Designing a minibinder against a Pikeienuella protein

The target is the organic solvent tolerance-like N-terminal domain-containing protein from Pikeienuella.

Target sequence: MKSTVIIAGIVVATMAPGVSAQNVKSLCQVEIPAEDAAAASRRAETVGFVKRVEGQVKVLRPKSGGFDELDAEVGMDLYAADAVATGANGGFDAIFTDNTTISGVADTCVEISTYVYKAAERTGEFRMRLGRGVVSVAAGEVAKSGADRMSVKIRNDTNLAVTGTRIVIRAK

Starting binder sequence: MKKVKLVRFGKIEEDGKLYSMAEVIVKNPDNPDEEIIIVHSAEKGDSFLLNGRVIREGETVEVDDDEPLILEIAR

The predicted pose of the binder on its target:
Amino acid sequence: MKSTVIIAGIVVATMAPGVSAQNVKSLCQVEIPAEDAAAASRRAETVGFVKRVEGQVKVLRPKSGGFDELDAEVGMDLYAADAVATGANGGFDAIFTDNTTISGVADTCVEISTYVYKAAERTGEFRMRLGRGVVSVAAGEVAKSGADRMSVKIRNDTNLAVTGTRIVIRAK
Amino acid sequence: MKKVKLVRFGKIEEDGKLYSMAEVIVKNPDNPDEEIIIVHSAEKGDSFLLNGRVIREGETVEVDDDEPLILEIAR
Repeated sequence: MKSTVIIAGIVVATMAPGVSAQNVKSLCQVEIPAEDAAAASRRAETVGFVKRVEGQVKVLRPKSGGFDELDAEVGMDLYAADAVATGANGGFDAIFTDNTTISGVADTCVEISTYVYKAAERTGEFRMRLGRGVVSVAAGEVAKSGADRMSVKIRNDTNLAVTGTRIVIRAK
Repeated sequence: MKKVKLVRFGKIEEDGKLYSMAEVIVKNPDNPDEEIIIVHSAEKGDSFLLNGRVIREGETVEVDDDEPLILEIAR
């Protein structure tokens, strides 16, 4: 049931749980940056945090020449350019500073491409990608501030504007 | 050209509140086995619009590959 393999003395079989480098590429369809573009995102304020984690969930954080794979934990800060990827039994919720809520289920990858929220003006910009899987979005202040303020790019195929109260997107 | 179909448009009840709900399927003919399903809901509205055009349940329209989808539920 739990992915823990209780075969004494063979720990290596349990060291590749859920999300691997090959899985990440297939789920997220993310190219490793050639430049250190992620340095700017690490210096920005947090854009949200992880509210719920079930099963195998990773936060993929860009860095020079690649990305860090972090085990998601409740309360973990999220930054622009982060991606959240789930394994076969994974699930997560994330809450953003504008009160946007995003939920992902198993075999899902969501990337926070761009996030700006100007609280005093209750407006901003939120671009995200759904590489594969199912994501539920409950609109917050950014999406409600204008029809062109929030969008989801789905599999590099379809760009969906987020204008409603709630949207669920499935892309396999 | 993508094909966008409004599969269902109607009212649903959740936790004692009525919502308008639209289920949309997006298919790219170049990838016919890989459809995208979008469910859009709003507290109010009797019309579904795709890129400013009113679309009726069961209707399929074509949208250019590089054109964004703007889904609205409006009065």

All structures and binding effects here are computed rather than measured.

The first design swaps E to I at position 14 and L to R at position 71 of the binder. E14 grazes target R166, while L71 rests against target L160 and makes a backbone hydrogen bond to target T163. Is this pair expected to enhance or reduce affinity?

Result: It is expected to reduce it greatly, so the starting binder remains the baseline. No reliable complex is predicted. Placing a charge against a hydrophobic leucine is a plausible cause, though either swap could contribute.

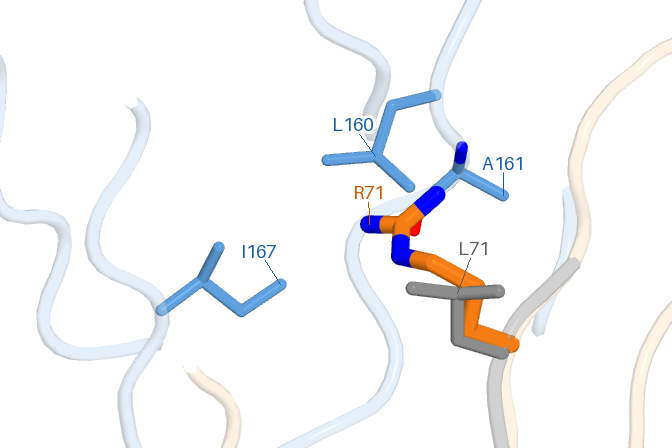
L to R at position 71, overlaid on the baseline pose, with the old side chain gray, the new one orange, and target L160, A161 and I167 blue. In every panel, a dashed line is a polar contact in that particular model; the text counts only contacts that most of the models share.

Binder L69 lies against target T158 and L160 and pairs its backbone with target N159 and A161, while binder E72 just brushes target T163. How would binding shift with L to A at position 69 and E to P at position 72?

Result: It would likely weaken sharply. A69 keeps only a faint contact with target N159, P72 still brushes T163, and binder L71 loses its contacts. Alanine probably leaves a gap, and proline may distort the strand.

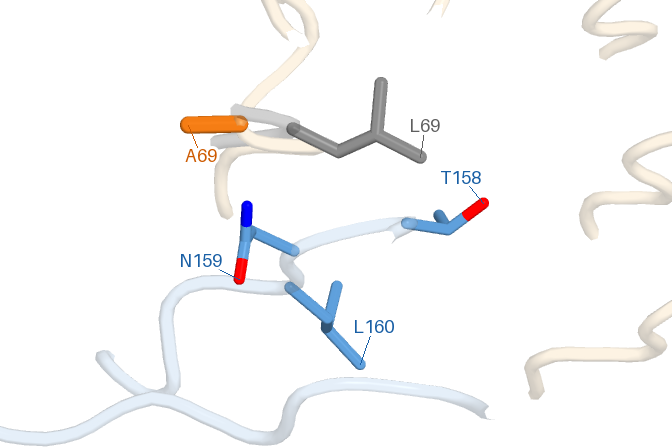
L to A at position 69, with target T158, N159 and L160.

Binder I37 pairs its backbone with target R170 and leans on that residue, while binder A42 hardly reaches target T165. Briefly, what is the expected effect of I to P at position 37 and A to L at position 42?

Result: Binding is expected to diminish severely. No convincing bound arrangement emerges. Proline lacks the backbone NH used in strand pairing, which makes it the likelier culprit.

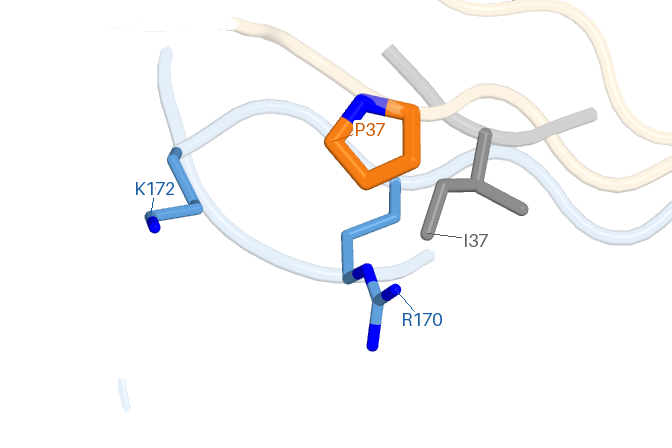
I to P at position 37, with target R170 and K172.

What happens to binding with N to Y at position 28 and S to T at position 41? In the baseline, the binder's loop residue N28 hydrogen-bonds to target D157, and its S41 shares backbone hydrogen bonds with target T165 and R166.

Result: It likely goes down. T41 keeps those backbone bonds. Y28 lies against D157 and hydrogen-bonds to target T158, while binder K2 loses part of its hold on D157. The bulky ring may be disturbing this polar corner.

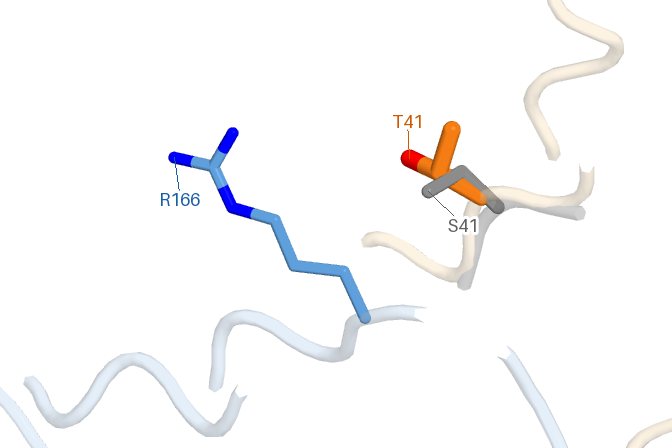
S to T at position 41, with target R166.

Binder K2 forms a salt bridge with target D157, hydrogen-bonds to its backbone, and lies along both it and target T158. Is K to L at position 2, together with S to T at the backbone-paired position 41, expected to enhance or reduce affinity?

Result: It is expected to reduce it. T41 again pairs as serine does, but L2 touches only T158. Leucine offers neither a charge nor a side-chain hydrogen bond to an aspartate, which probably explains the loss.

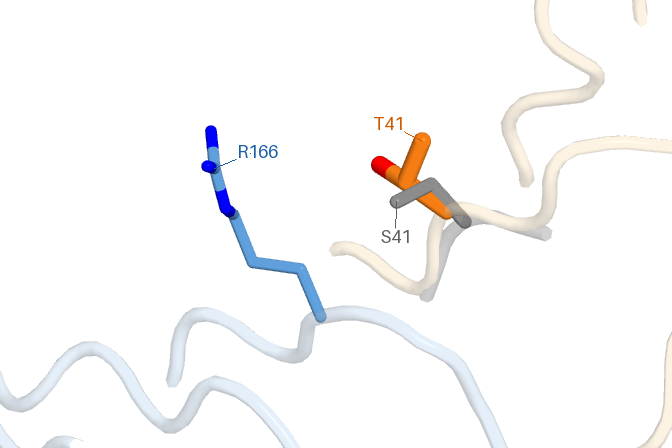
The swap of S to T at position 41, beside target R166.

Binder V39 pairs its backbone with target V168, along the strand where S41 meets target T165 and R166. How would binding shift with V to T at position 39 and S to T at position 41?

Result: It would probably strengthen, and this design becomes the baseline. Both threonines keep the same backbone bonds, so the contacts do not explain the gain. Threonine combines a liking for strands with a polar hydroxyl, which may suit these sites, but neither swap can be credited alone.

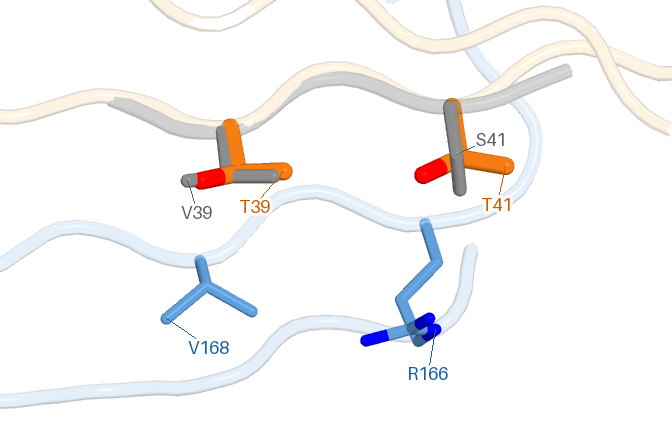
V to T at position 39 and S to T at position 41, with target R166 and V168.

In this baseline, binder E14 forms a salt bridge with target R166, and binder I36 sits against target I154. What should we expect from E to R at position 14 and I to L at position 36?

Result: Binding is expected to diminish greatly. R14 makes no lasting contact, while L36 reaches target I154, T158 and A171. Backbone bonds from binder E34 to target R155 and from binder T41 to target T165 disappear. The reversed charge may repel R166, and leucine's shape may shift the strand.

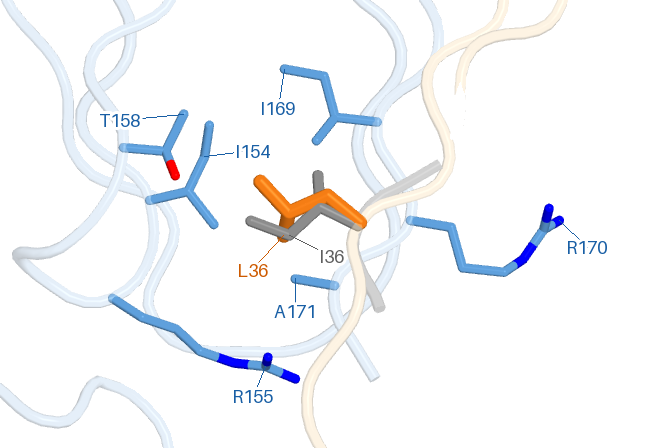
I to L at position 36, with target I154, T158 and A171 among its neighbours.

Binder I38 and L69 both press against target L160, and L69 also meets target T158. What happens to binding with I to L at position 38 and L to V at position 69?

Result: It likely goes down a long way. L38 keeps L160 and adds target I169, while V69 keeps T158 and its backbone pairing but loses L160. Binder K2 and E34 also shed contacts. This patch seems to need a particular shape as well as hydrophobicity.

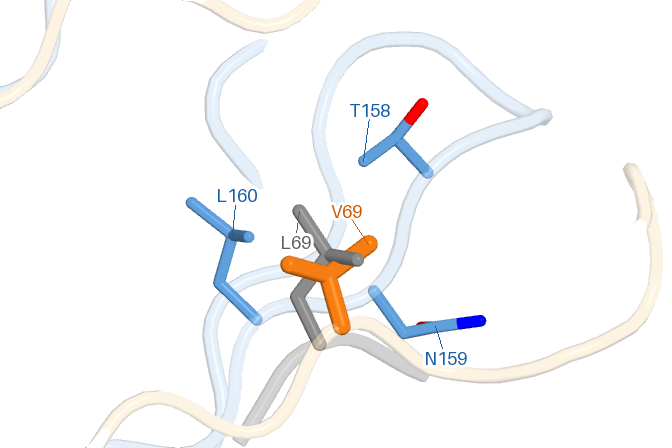
L to V at position 69, with the old binder overlaid on the new pose beside target T158, N159 and L160.

Is I to T at position 36, with T to P at position 39, expected to enhance or reduce affinity? Binder I36 contacts target I154, and binder T39 pairs with the backbone of target V168.

Result: It is expected to reduce it greatly. The binder cannot be placed on the target with confidence. Proline probably interrupts the pairing, and threonine offers I154 less hydrophobic surface.

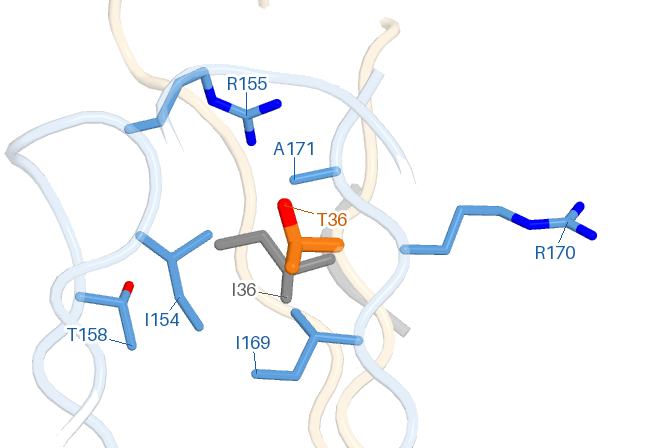
I to T at position 36, overlaid on the baseline pose near target I154, R155 and I169.

Binder H40 nestles against target G164 and I167, while D65, in a binder loop, skims target D157. How would binding shift with H to Q at position 40 and D to S at position 65?

Result: It would probably strengthen, and both swaps join the baseline. Q40 keeps histidine's contacts and adds a hydrogen bond to target T163. S65 still skims D157, which binder N28 now touches and hydrogen-bonds to, although binder L69 loses target L160. The new bonds may help, as may removing a negative charge near D157.

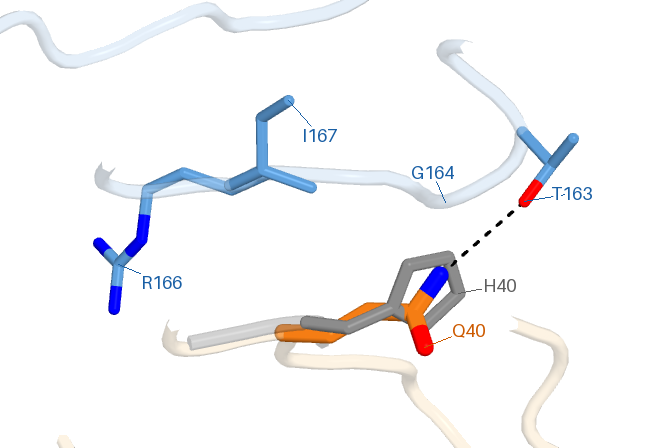
H to Q at position 40, with target T163, G164, R166 and I167.

Binder K11 and S47 sit on strands and have no lasting contact with the target. A short answer, please: what is the expected effect of K to E at position 11 and S to V at position 47?

Result: Essentially no effect is expected, and the baseline stands. Neither new residue engages the target, which is presumably why even a charge reversal is tolerated.

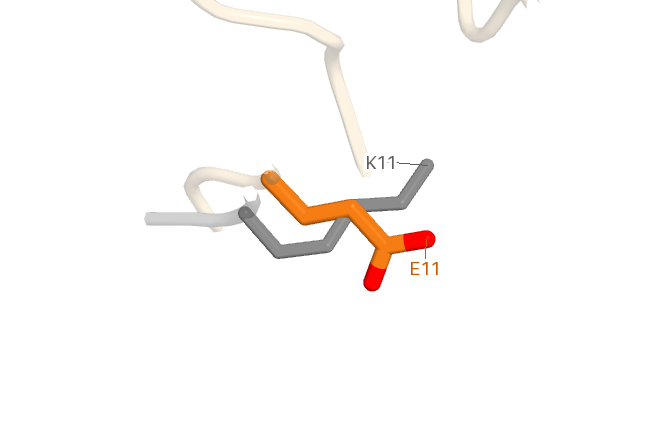
K to E at position 11, with no target residue near enough to draw.

Binder I36 rests on target I154, and binder T41 pairs with the backbone of target R166. What happens to binding with I to Q at position 36 and T to K at position 41?

Result: It likely drops steeply. There is no dependable complex to inspect. Glutamine may fit poorly in a hydrophobic site, and lysine may be repelled by R166.

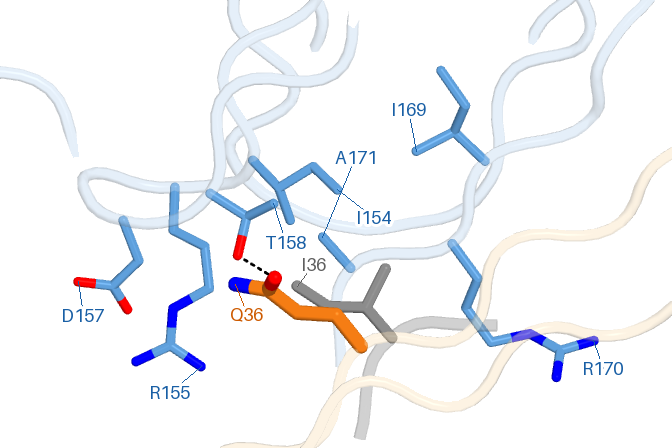
I to Q at position 36, with target residues including I154, T158 and I169.

Neither K11 nor the binder's terminal R75 holds on to the target. Is K to E at position 11, with R to N at position 75, expected to enhance or reduce affinity?

Result: It is expected to do neither, so the baseline stays. Both positions remain clear of the target, which probably explains their tolerance. Binder Q40 loses its contact with target G164 at little apparent cost.

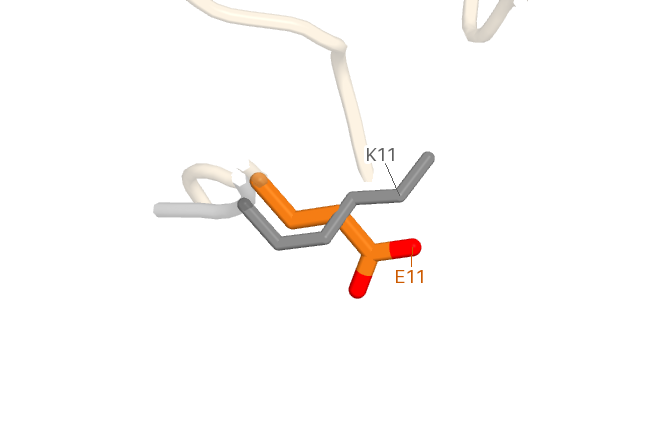
K to E at position 11, with no target residue in drawing range.

How would binding shift with P to E at position 29 and S to V at position 47? P29 lies in a binder loop and, like S47, has no steady partner on the target.

Result: It would probably not shift, and neither swap is kept. The new residues find no partners either. Binder P68 slips away from target N159, suggesting that this contact matters little.

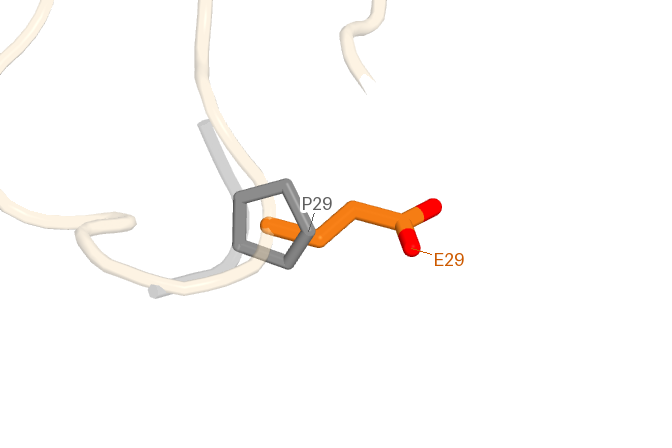
P to E at position 29, with no target residue close enough to show.

Binder V26 only grazes target T158, while binder E34 holds target R155 through a salt bridge and a backbone hydrogen bond. In short, what is the expected effect of V to F at position 26 and E to Q at position 34?

Result: Binding is expected to diminish greatly. Q34 lies against R155 but makes neither bond. F26 settles on T158, while binder K2 loses its contact there. Both the missing charge and crowding by the ring are plausible causes.

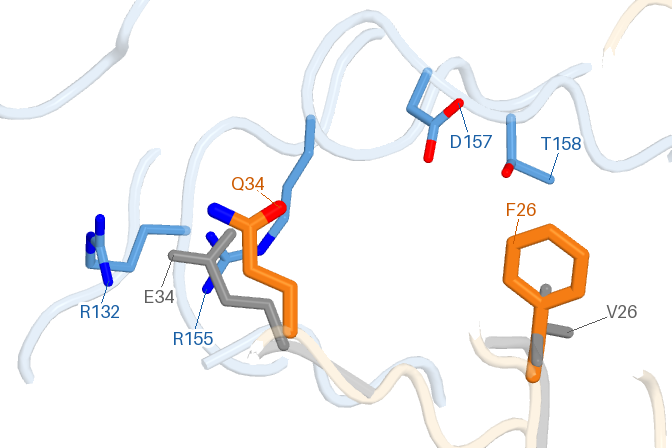
V to F at position 26 and E to Q at position 34, with target R132, R155, D157 and T158.

Binder L69 now touches target T158 and still pairs with target N159 and A161, while binder E72 brushes target T163. What happens to binding with L to R at position 69 and E to V at position 72?

Result: It likely falls sharply. R69 loses the pairing and scarcely reaches N159, while V72 stays marginal. Binder N28 lets go of target D157, and binder E34 loses its backbone bond to target R155. A long, charged side chain probably cannot fit where leucine does.

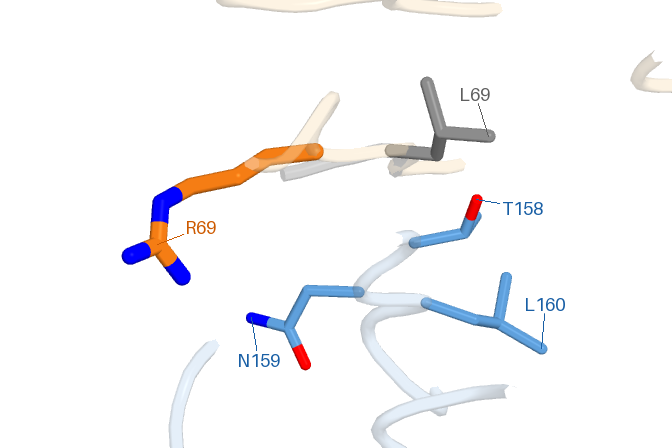
L to R at position 69, with target T158, N159 and L160.

Binder K11 and I25 are strand residues without a stable target contact. Is K to E at position 11, with I to E at position 25, expected to enhance or reduce affinity?

Result: It is expected to do neither, and the baseline is unchanged. Neither glutamate engages the target. Binder T41 gains contact with target R166, while binder Q40 loses target T163 and G164, so the hydrogen bond to T163 may not be essential.

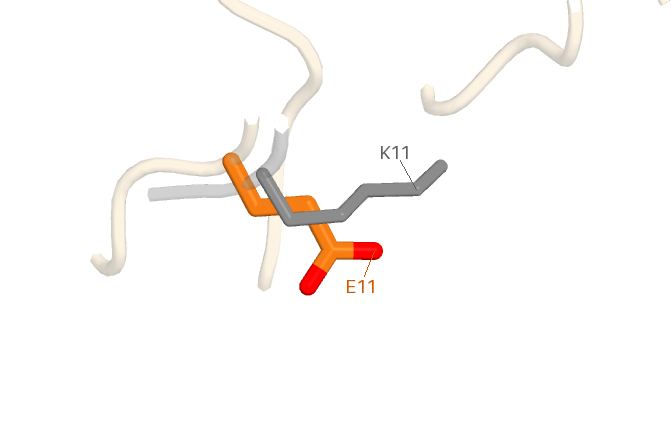
K to E at position 11, too far from the target for any of its residues to appear.

The best design overall, predicted to bind better than the start, carries V to T at position 39, H to Q at position 40, S to T at position 41 and D to S at position 65.

Final binder sequence: MKKVKLVRFGKIEEDGKLYSMAEVIVKNPDNPDEEIIITQTAEKGDSFLLNGRVIREGETVEVDSDEPLILEIAR

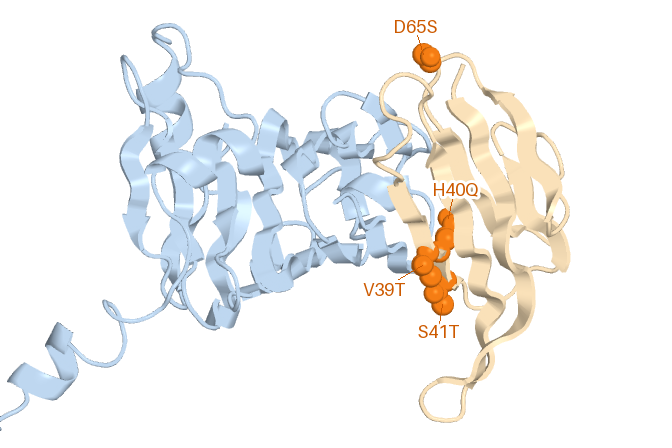
The whole final complex, with the target pale blue, the binder pale orange, and side chains that differ from the start as orange spheres.

So what does this target want? The predictions favor a binder that pairs strands with it. Binder positions 37, 39 and 41 bond to the backbone of target R170, V168 and R166, and position 69 bonds to target N159 and A161. Threonines at 39 and 41 are favored as a pair, as is glutamine at 40 together with serine at 65.

The predictions also favor keeping closely fitted hydrophobic side chains on those strands: I36 against target I154, I37 against target R170, I38 and L71 against target L160, and L69 against target T158. Around them, they favor complementary polar partners, with K2 and N28 for target D157, E34 for target R155, and E14 for target R166.

Because the swaps come in pairs, individual blame remains an inference. Still, the predictions argue against proline in the pairing strands, polar or charged residues at 36, 69 and 71, smaller side chains at 69, aromatic rings at 26 and 28, and giving up the salt bridges. Even isoleucine to leucine at 36 or 38 deserves caution. Binder positions 11, 25, 29, 47 and 75 accept the swaps tried with little predicted change in binding.